# A nanobody against a DUF3343 protein from Intestinimonas

The target was a DUF3343 domain-containing protein from Intestinimonas, possibly represented here by a single domain. Its binding site consisted of a helix and the neighbouring loops.

Target sequence: MAPGMRGGGYLLLAFASTHAAMEAQRALSARLPVTVMPTLRQITAACGISLRVEARDQGVLAAALEEGAVPPGDYRLYWVQDGTPRPWPPTIEDQTEEGMRCP

Starting nanobody sequence: QVQLVESGGGLVQPGGSLRLSCAASGFTFSEHNMNWVRQPPGKGLEWVSGIFVKLGAAVYADSVEGRFTIIRDNDKKMVYLQMTSLKTEDTAVYYCAKDVVLTSGKVVVGLDHEGQGTQVTVSS

Predicted starting complex, target first:
């Protein structure tokens, strides 16, 4: 599925430990709605608990993570579409070209 | 002094495409997040897209995901917004912005952290 194709998807954070997941839940819940869910089986993670963020809140999530609300080493991010996770965010395209590449 | 100058707006039909440009000066461009925000007629500011430096990510409002692409050129100190599949609800003044504060359903930008804007009108 091409980056930027969005109907019915959500964001998922997987964690290296239960402590990291619980701290992230606390920190992010002050900023945006967060749902605890089981880590999807396709994701190799030490912790069986993940956090789900709805697509409409992806901007607030990005801003919170940019500001350091969750330590960068504590989580991995995925976009989940139709139950299938892929790493998020996609690689930022080379911005020295005129015109844009579309996957 | 921070300066942000938007251009590239215009009148287009639904389904059309348009590319907005933003020329930036007065700050260390590569070290700051850059955003597009918009103000539809009679409404408040709505965040559209941002490039987040620490995350290394381009992120989009749900309403524009898959249709809009934000591009940053650090060498030229330019930010672009490539818009496709435009809809009448995309009609707004579009602003390039530095240092936005983003919370659920709200964006706050200081006066010296946004430009004058460029009008996009999507109409049959």
């Amino acid at each position: 599925m091409a980056p930027g194709m969005r109907g019915g998807g959500y964001l998922l954070l997987a964690f290296a430990s239960t402590h990291a997941a619980m701290e992230a839940q606390r920190a992010l819940s002050a900023r945006l709605p967060v749902t605890v869910m089981p880590t999807l089986r396709q994701i190799t993670a030490a912790c069986g608990i993940s956090l789900r963020v709805e697509a409409r809140d992806q901007g607030v999530l990005a801003a919170a993570l940019e500001e350091g609300a969750v330590p960068p080493g504590d989580y991995r991010l995925y976009w989940v579409q139709d139950g299938t996770p892929r790493p998020w965010p996609p690689t930022i395209e080379d911005q020295t070209e005129e015109g844009m590449r579309c996957p | 002094q921070v300066q942000l100058v938007e251009s590239g707006g215009g009148l287009v039909q639904p389904g059309g495409s348009l590319r907005l440009s933003c020329a930036a000066s007065g700050f260390t461009f590569s070290e700051h997040n850059m955003n597009w925000v918009r103000q539809p007629p009679g409404k408040g500011l709505e965040w559209v897209s941002g490039i987040f430096v620490k995350l290394g990510a381009a992120v989009y409002a749900d309403s524009v995901e898959g249709r809009f692409t934000i591009i940053r050129d650090n060498d030229k100190k330019m930010v672009y917004l490539q818009m496709t599949s435009l809809k009448t609800e995309d009609t707004a003044v579009y602003y390039c912005a530095k240092d936005v504060v983003l919370t659920s359903g709200k964006v706050v930008v200081g006066l010296d952290h946004e430009g004058q804007g460029t009008q996009v009108t999507v109409s049959s």

All structures and binding effects described here were computed and would need to be confirmed by experiment. Residues are numbered sequentially along each chain, not by an antibody scheme, and belong to the binder unless labelled as the target's. Each mutant was compared with the reference, the best design up to that point.

## CDR2 and the target helix

Once V53N and G56F were made, the predicted interaction was severely undermined. In the reference, V53 formed a backbone hydrogen bond to target E66, while G56 grazed target P89, P90 and I92. The mutant could not be placed reliably on the target. Asparagine retains the backbone groups of valine, so any harm at position 53 may have come through loop shape.

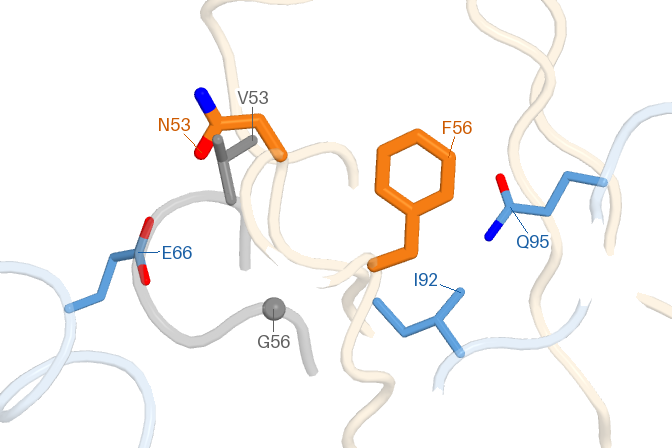
V53N and G56F overlaid on the reference pose near target E66, I92 and Q95, with old side chains gray, new ones orange and target residues blue. These views use one predicted model apiece and draw its polar contacts as dashes; some don't hold up in repeat predictions, and the text doesn't count them.

Following V53K and G56Y, the modelled complex showed greatly impaired binding. No dependable pose emerged to show the fate of the bond to target E66. A polar residue at 53 had again been paired with an aromatic ring at 56, so their effects remained entangled.

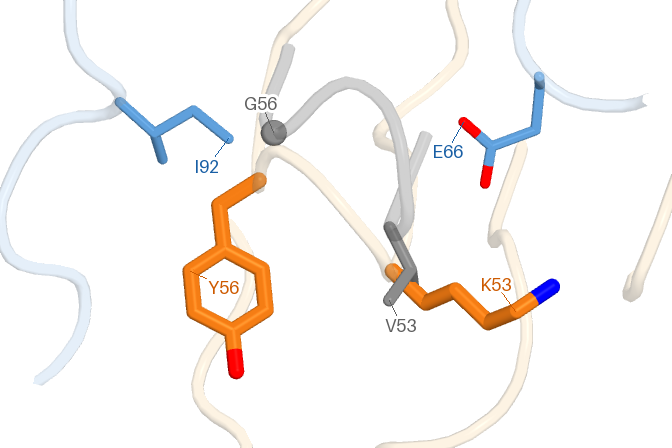
V53K and G56Y overlaid on the reference pose near target E66 and I92.

In the F52Y, V59N mutant, predicted binding was far weaker than in the reference. F52 had rested against target A62, A63 and E66, and V59 against target Q58, A62 and W88. Both replacements brought polar groups to a largely nonpolar patch, where shedding water may have been costly, although the new geometry was uncertain.

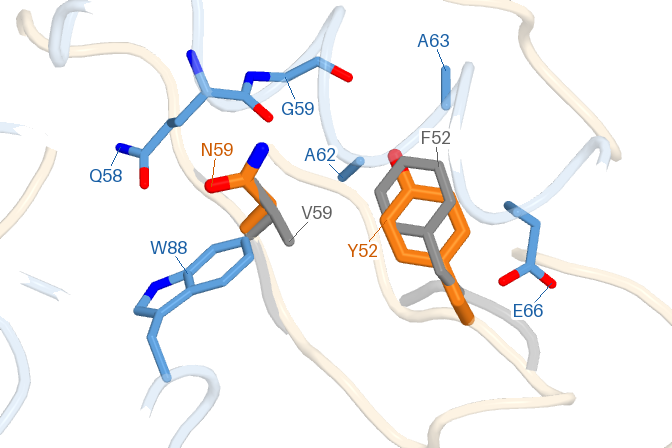
F52Y and V59N overlaid on the reference pose near target Q58, A62, A63, E66 and W88.

Together, F52R and L55H sharply weakened the computed interaction. L55 had joined F52 on the helix, lying against target A62, L65 and E66 and making a backbone hydrogen bond to the last. No convincing pose was found, suggesting that a positive charge near this glutamate could not substitute for hydrophobic packing.

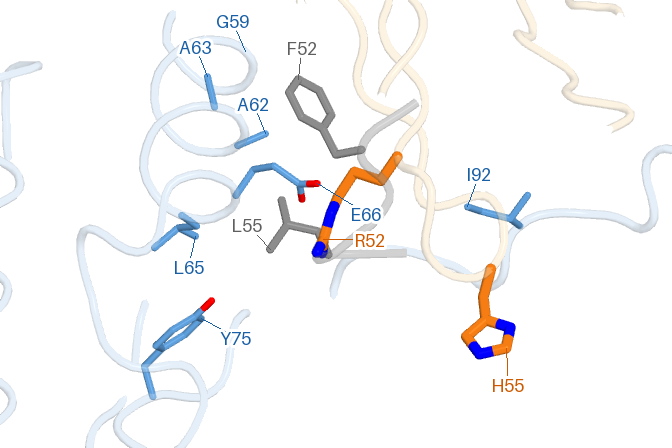
F52R and L55H overlaid on the reference pose near target A62, A63, L65 and E66.

## The loops surrounding target E66

With V53N and T103I installed, the nanobody was predicted to be a far inferior binder. T103, in CDR3, had only brushed target V60, and the mutant's contacts could not be assigned. V53N had now fared badly with different partners, which cast suspicion on it without isolating its effect.

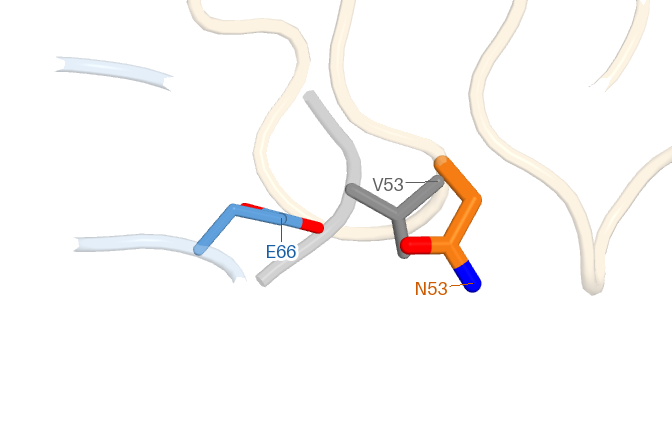
V53N overlaid on the reference pose beside target E66.

Once F52Y and L102I were made, the modelled interaction was badly undermined. L102 had lain against target G59 and A63 and formed a backbone hydrogen bond to target R31. The mutant had no well-defined pose. Tyrosine adds only a hydroxyl and isoleucine merely moves a branch, so the fit at one or both positions appeared exacting.

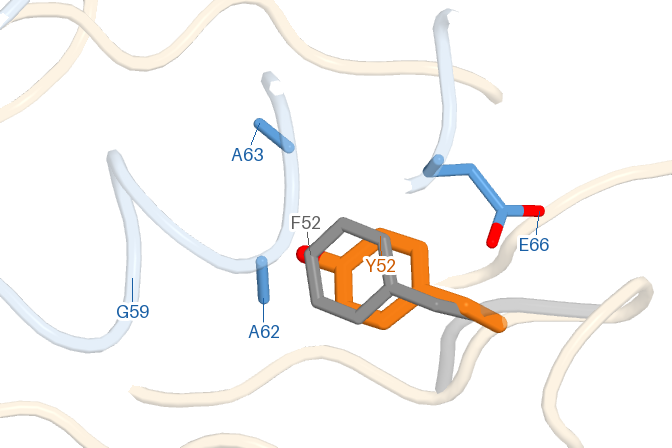
F52Y overlaid on the reference pose near target G59, A62, A63 and E66.

Following F52H and L102I, the complex showed severely impaired binding in the prediction, and its arrangement was unresolved. Histidine, smaller and more polar than phenylalanine, may have covered target A62 and A63 poorly. However, L102I could equally have explained both this result and the preceding one.

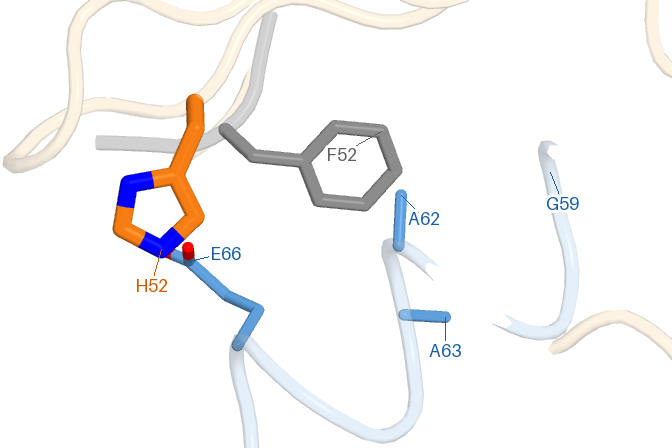
F52H overlaid on the reference pose near target G59, A62, A63 and E66.

In the N33R, G56S mutant, computed binding was much weaker than in the reference. N33, in CDR1, had sat against target E66. Arginine offered a complementary charge, yet no reliable pose resulted. Its length may have been awkward here, or serine may have restricted a turn that glycine allowed.

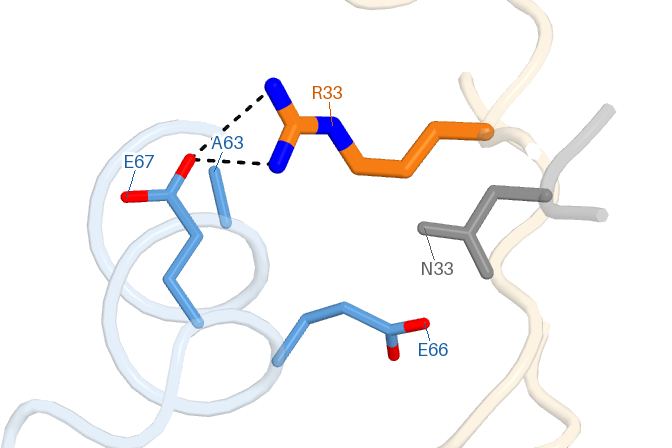
N33R near target A63, E66 and E67.

The combination of L55M and G56W greatly weakened the predicted interaction. It exchanged the branched leucine on target A62, L65 and E66 for a more flexible chain and put a large ring near the target loop containing I92. Either could have disturbed CDR2, but the model was too uncertain to distinguish them.

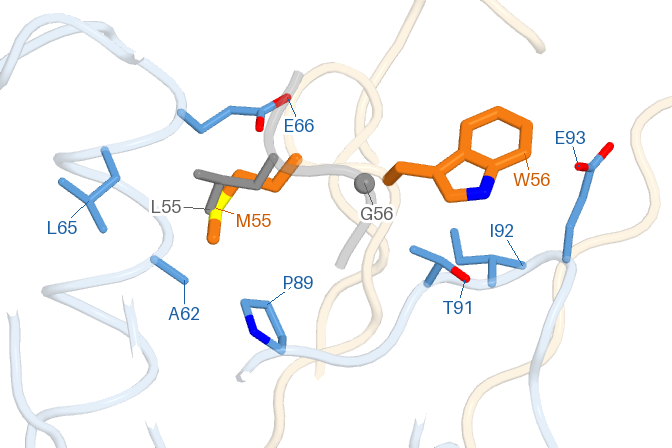
L55M and G56W near target A62, L65, E66, P89 and I92.

## CDR3 and the edges of the site

With G56R and K106E installed, the nanobody was predicted to be a superior binder. Its new R56 only grazed target I92, and position 106 made no persistent contact before or after, so the contacts did not explain the gain. Position 56 could evidently accept a long side chain. This mutant became the reference.

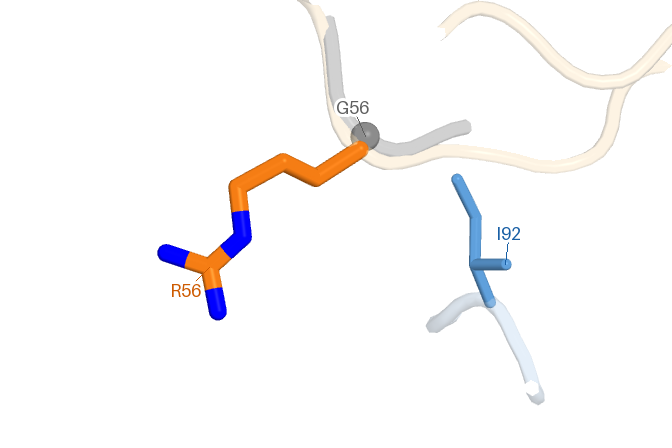
G56R beside target I92.

Once V101R and V108I were added, the modelled interaction was strengthened. Neither position touched the target consistently in either design, leaving an indirect effect, perhaps on CDR3 shape, as a conjecture. Both replacements were carried forward with G56R and K106E.

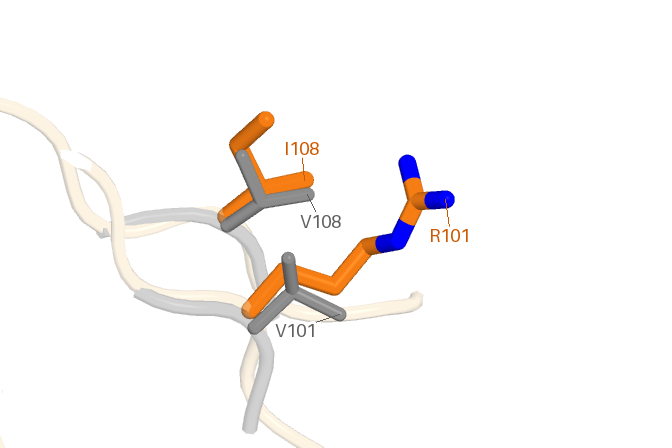
V101R and V108I, with no target residue close enough to be drawn.

Following L55Y and S104I, the computed complex showed greatly impaired binding. In the reference, L55 still lay on the target helix and S104 formed a hydrogen bond to target D57. The mutant could not be positioned with confidence. Tyrosine may have crowded the helix, while isoleucine lacked serine's hydrogen-bonding hydroxyl. Neither replacement was kept.

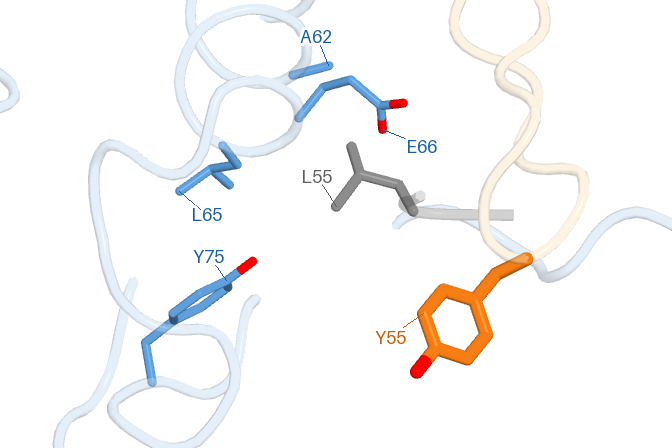
L55Y overlaid on the reference pose near target A62, L65, E66 and Y75.

In the N33G, L102G mutant, predicted binding was far weaker than in the reference. G33 made a backbone hydrogen bond to target E66 in place of asparagine's packing. L102 had bonded to target R31 and covered target G59, V60 and A63, whereas G102 merely skimmed target R31 and V60.

The pose also shifted. W47 gained contact with target Q58, and K54 a hydrogen bond to the backbone of target E66, but L55, V59 and D62 lost their packing against target E66, A62 and A55, respectively. Removing the side chains probably loosened the fit across the site, and the reference was retained.

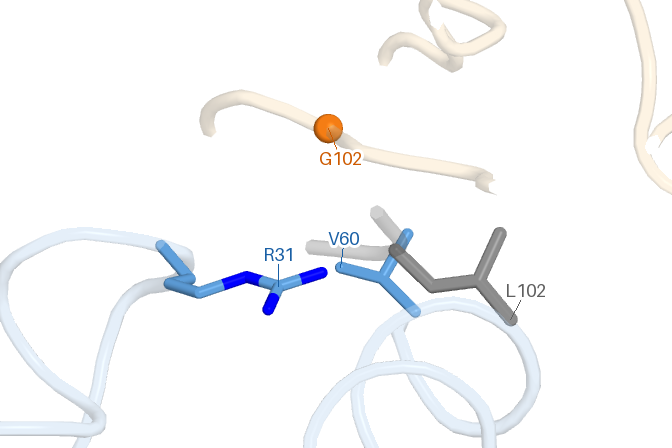
L102G near target R31 and V60, with the reference binder overlaid on the new pose.

Together, G105N and V109L strengthened the predicted interaction. Neither position held a lasting contact before or after. Elsewhere, binder E65 gained a salt bridge to target R6, while L55 lost its packing against target L65. A small adjustment in how the nanobody sat may have favored the new charge pair. This mutant became the reference.

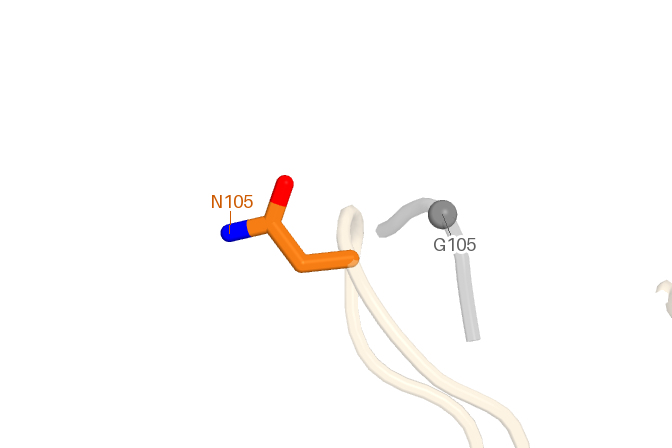
G105N, with no target residue close enough to be drawn.

## CDR3 beside target R31

With N33T and R101Y installed, the nanobody was expected to be a much poorer binder. In the current reference, R101 formed a salt bridge to target E67, despite lying near the like charge of target R31, and N33 still touched target E66. The mutant gave no trustworthy pose and was not kept. Loss of the charge pair was a plausible cause, although N33T may have contributed.

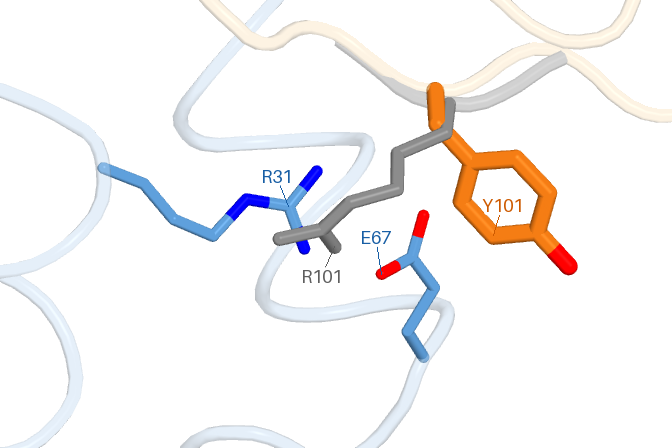
R101Y overlaid on the reference pose near target R31 and E67.

Once L102H and S104P were made, the computed interaction was severely undermined. H102 still lay against target G59 and V60 but lost target A63 and the bond to target R31. S104 had formed hydrogen bonds to the backbone of target R31 and rested on target L32, whereas P104 met only target V60. Proline has neither a backbone NH nor a hydroxyl, which probably helped release this loop. Farther away, V59 lost contact with target P89, and D62 and E65 lost, respectively, a salt bridge and packing with target R6.

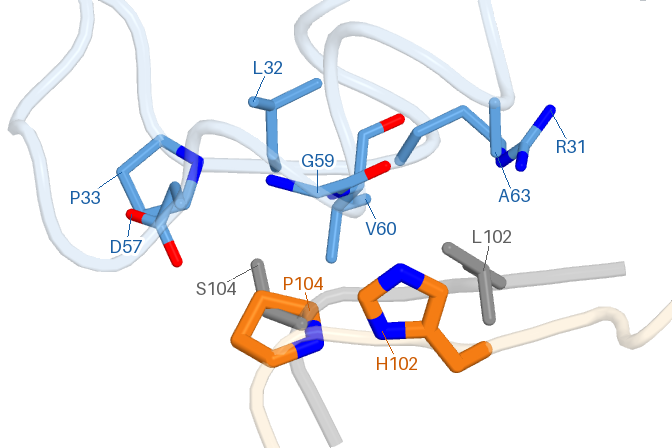
L102H and S104P near target R31, L32, G59, V60 and A63.

## The interface as a whole

The best design carried G56R, V101R, G105N, K106E, V108I and V109L. It was predicted to bind far better than the starting nanobody, and its interface was modelled with confidence.

Final sequence: QVQLVESGGGLVQPGGSLRLSCAASGFTFSEHNMNWVRQPPGKGLEWVSGIFVKLRAAVYADSVEGRFTIIRDNDKKMVYLQMTSLKTEDTAVYYCAKDVRLTSNEVILGLDHEGQGTQVTVSS

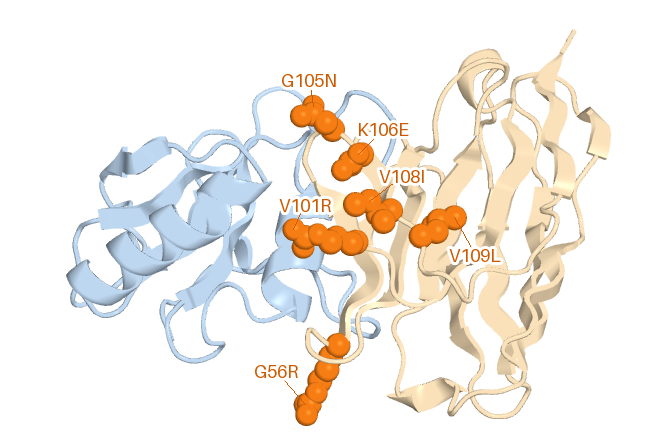
The final complex, with the target pale blue, the binder pale orange and side chains differing from the start shown as orange spheres.

The predictions favored a hydrophobic core of F52, L55, V59 and L102 over the target helix, whose small G59, A62 and A63 left room for close packing. They also favored keeping N33 against target E66, with backbone hydrogen bonds to that glutamate from positions 53 to 55. Around this core, the preferred design offered polar partners: S104 and the L102 backbone for target R31, positive R101 for target E67, and acidic D62 and E65 for target R6.

Mutants that made the core more polar, reshaped or removed its side chains, or replaced N33, V53 or S104 were all disfavored, although paired replacements left individual contributions uncertain. For this target, the predictions favored preserving the core and its hydrogen bonds while varying nearby loop positions that initially made little or no contact.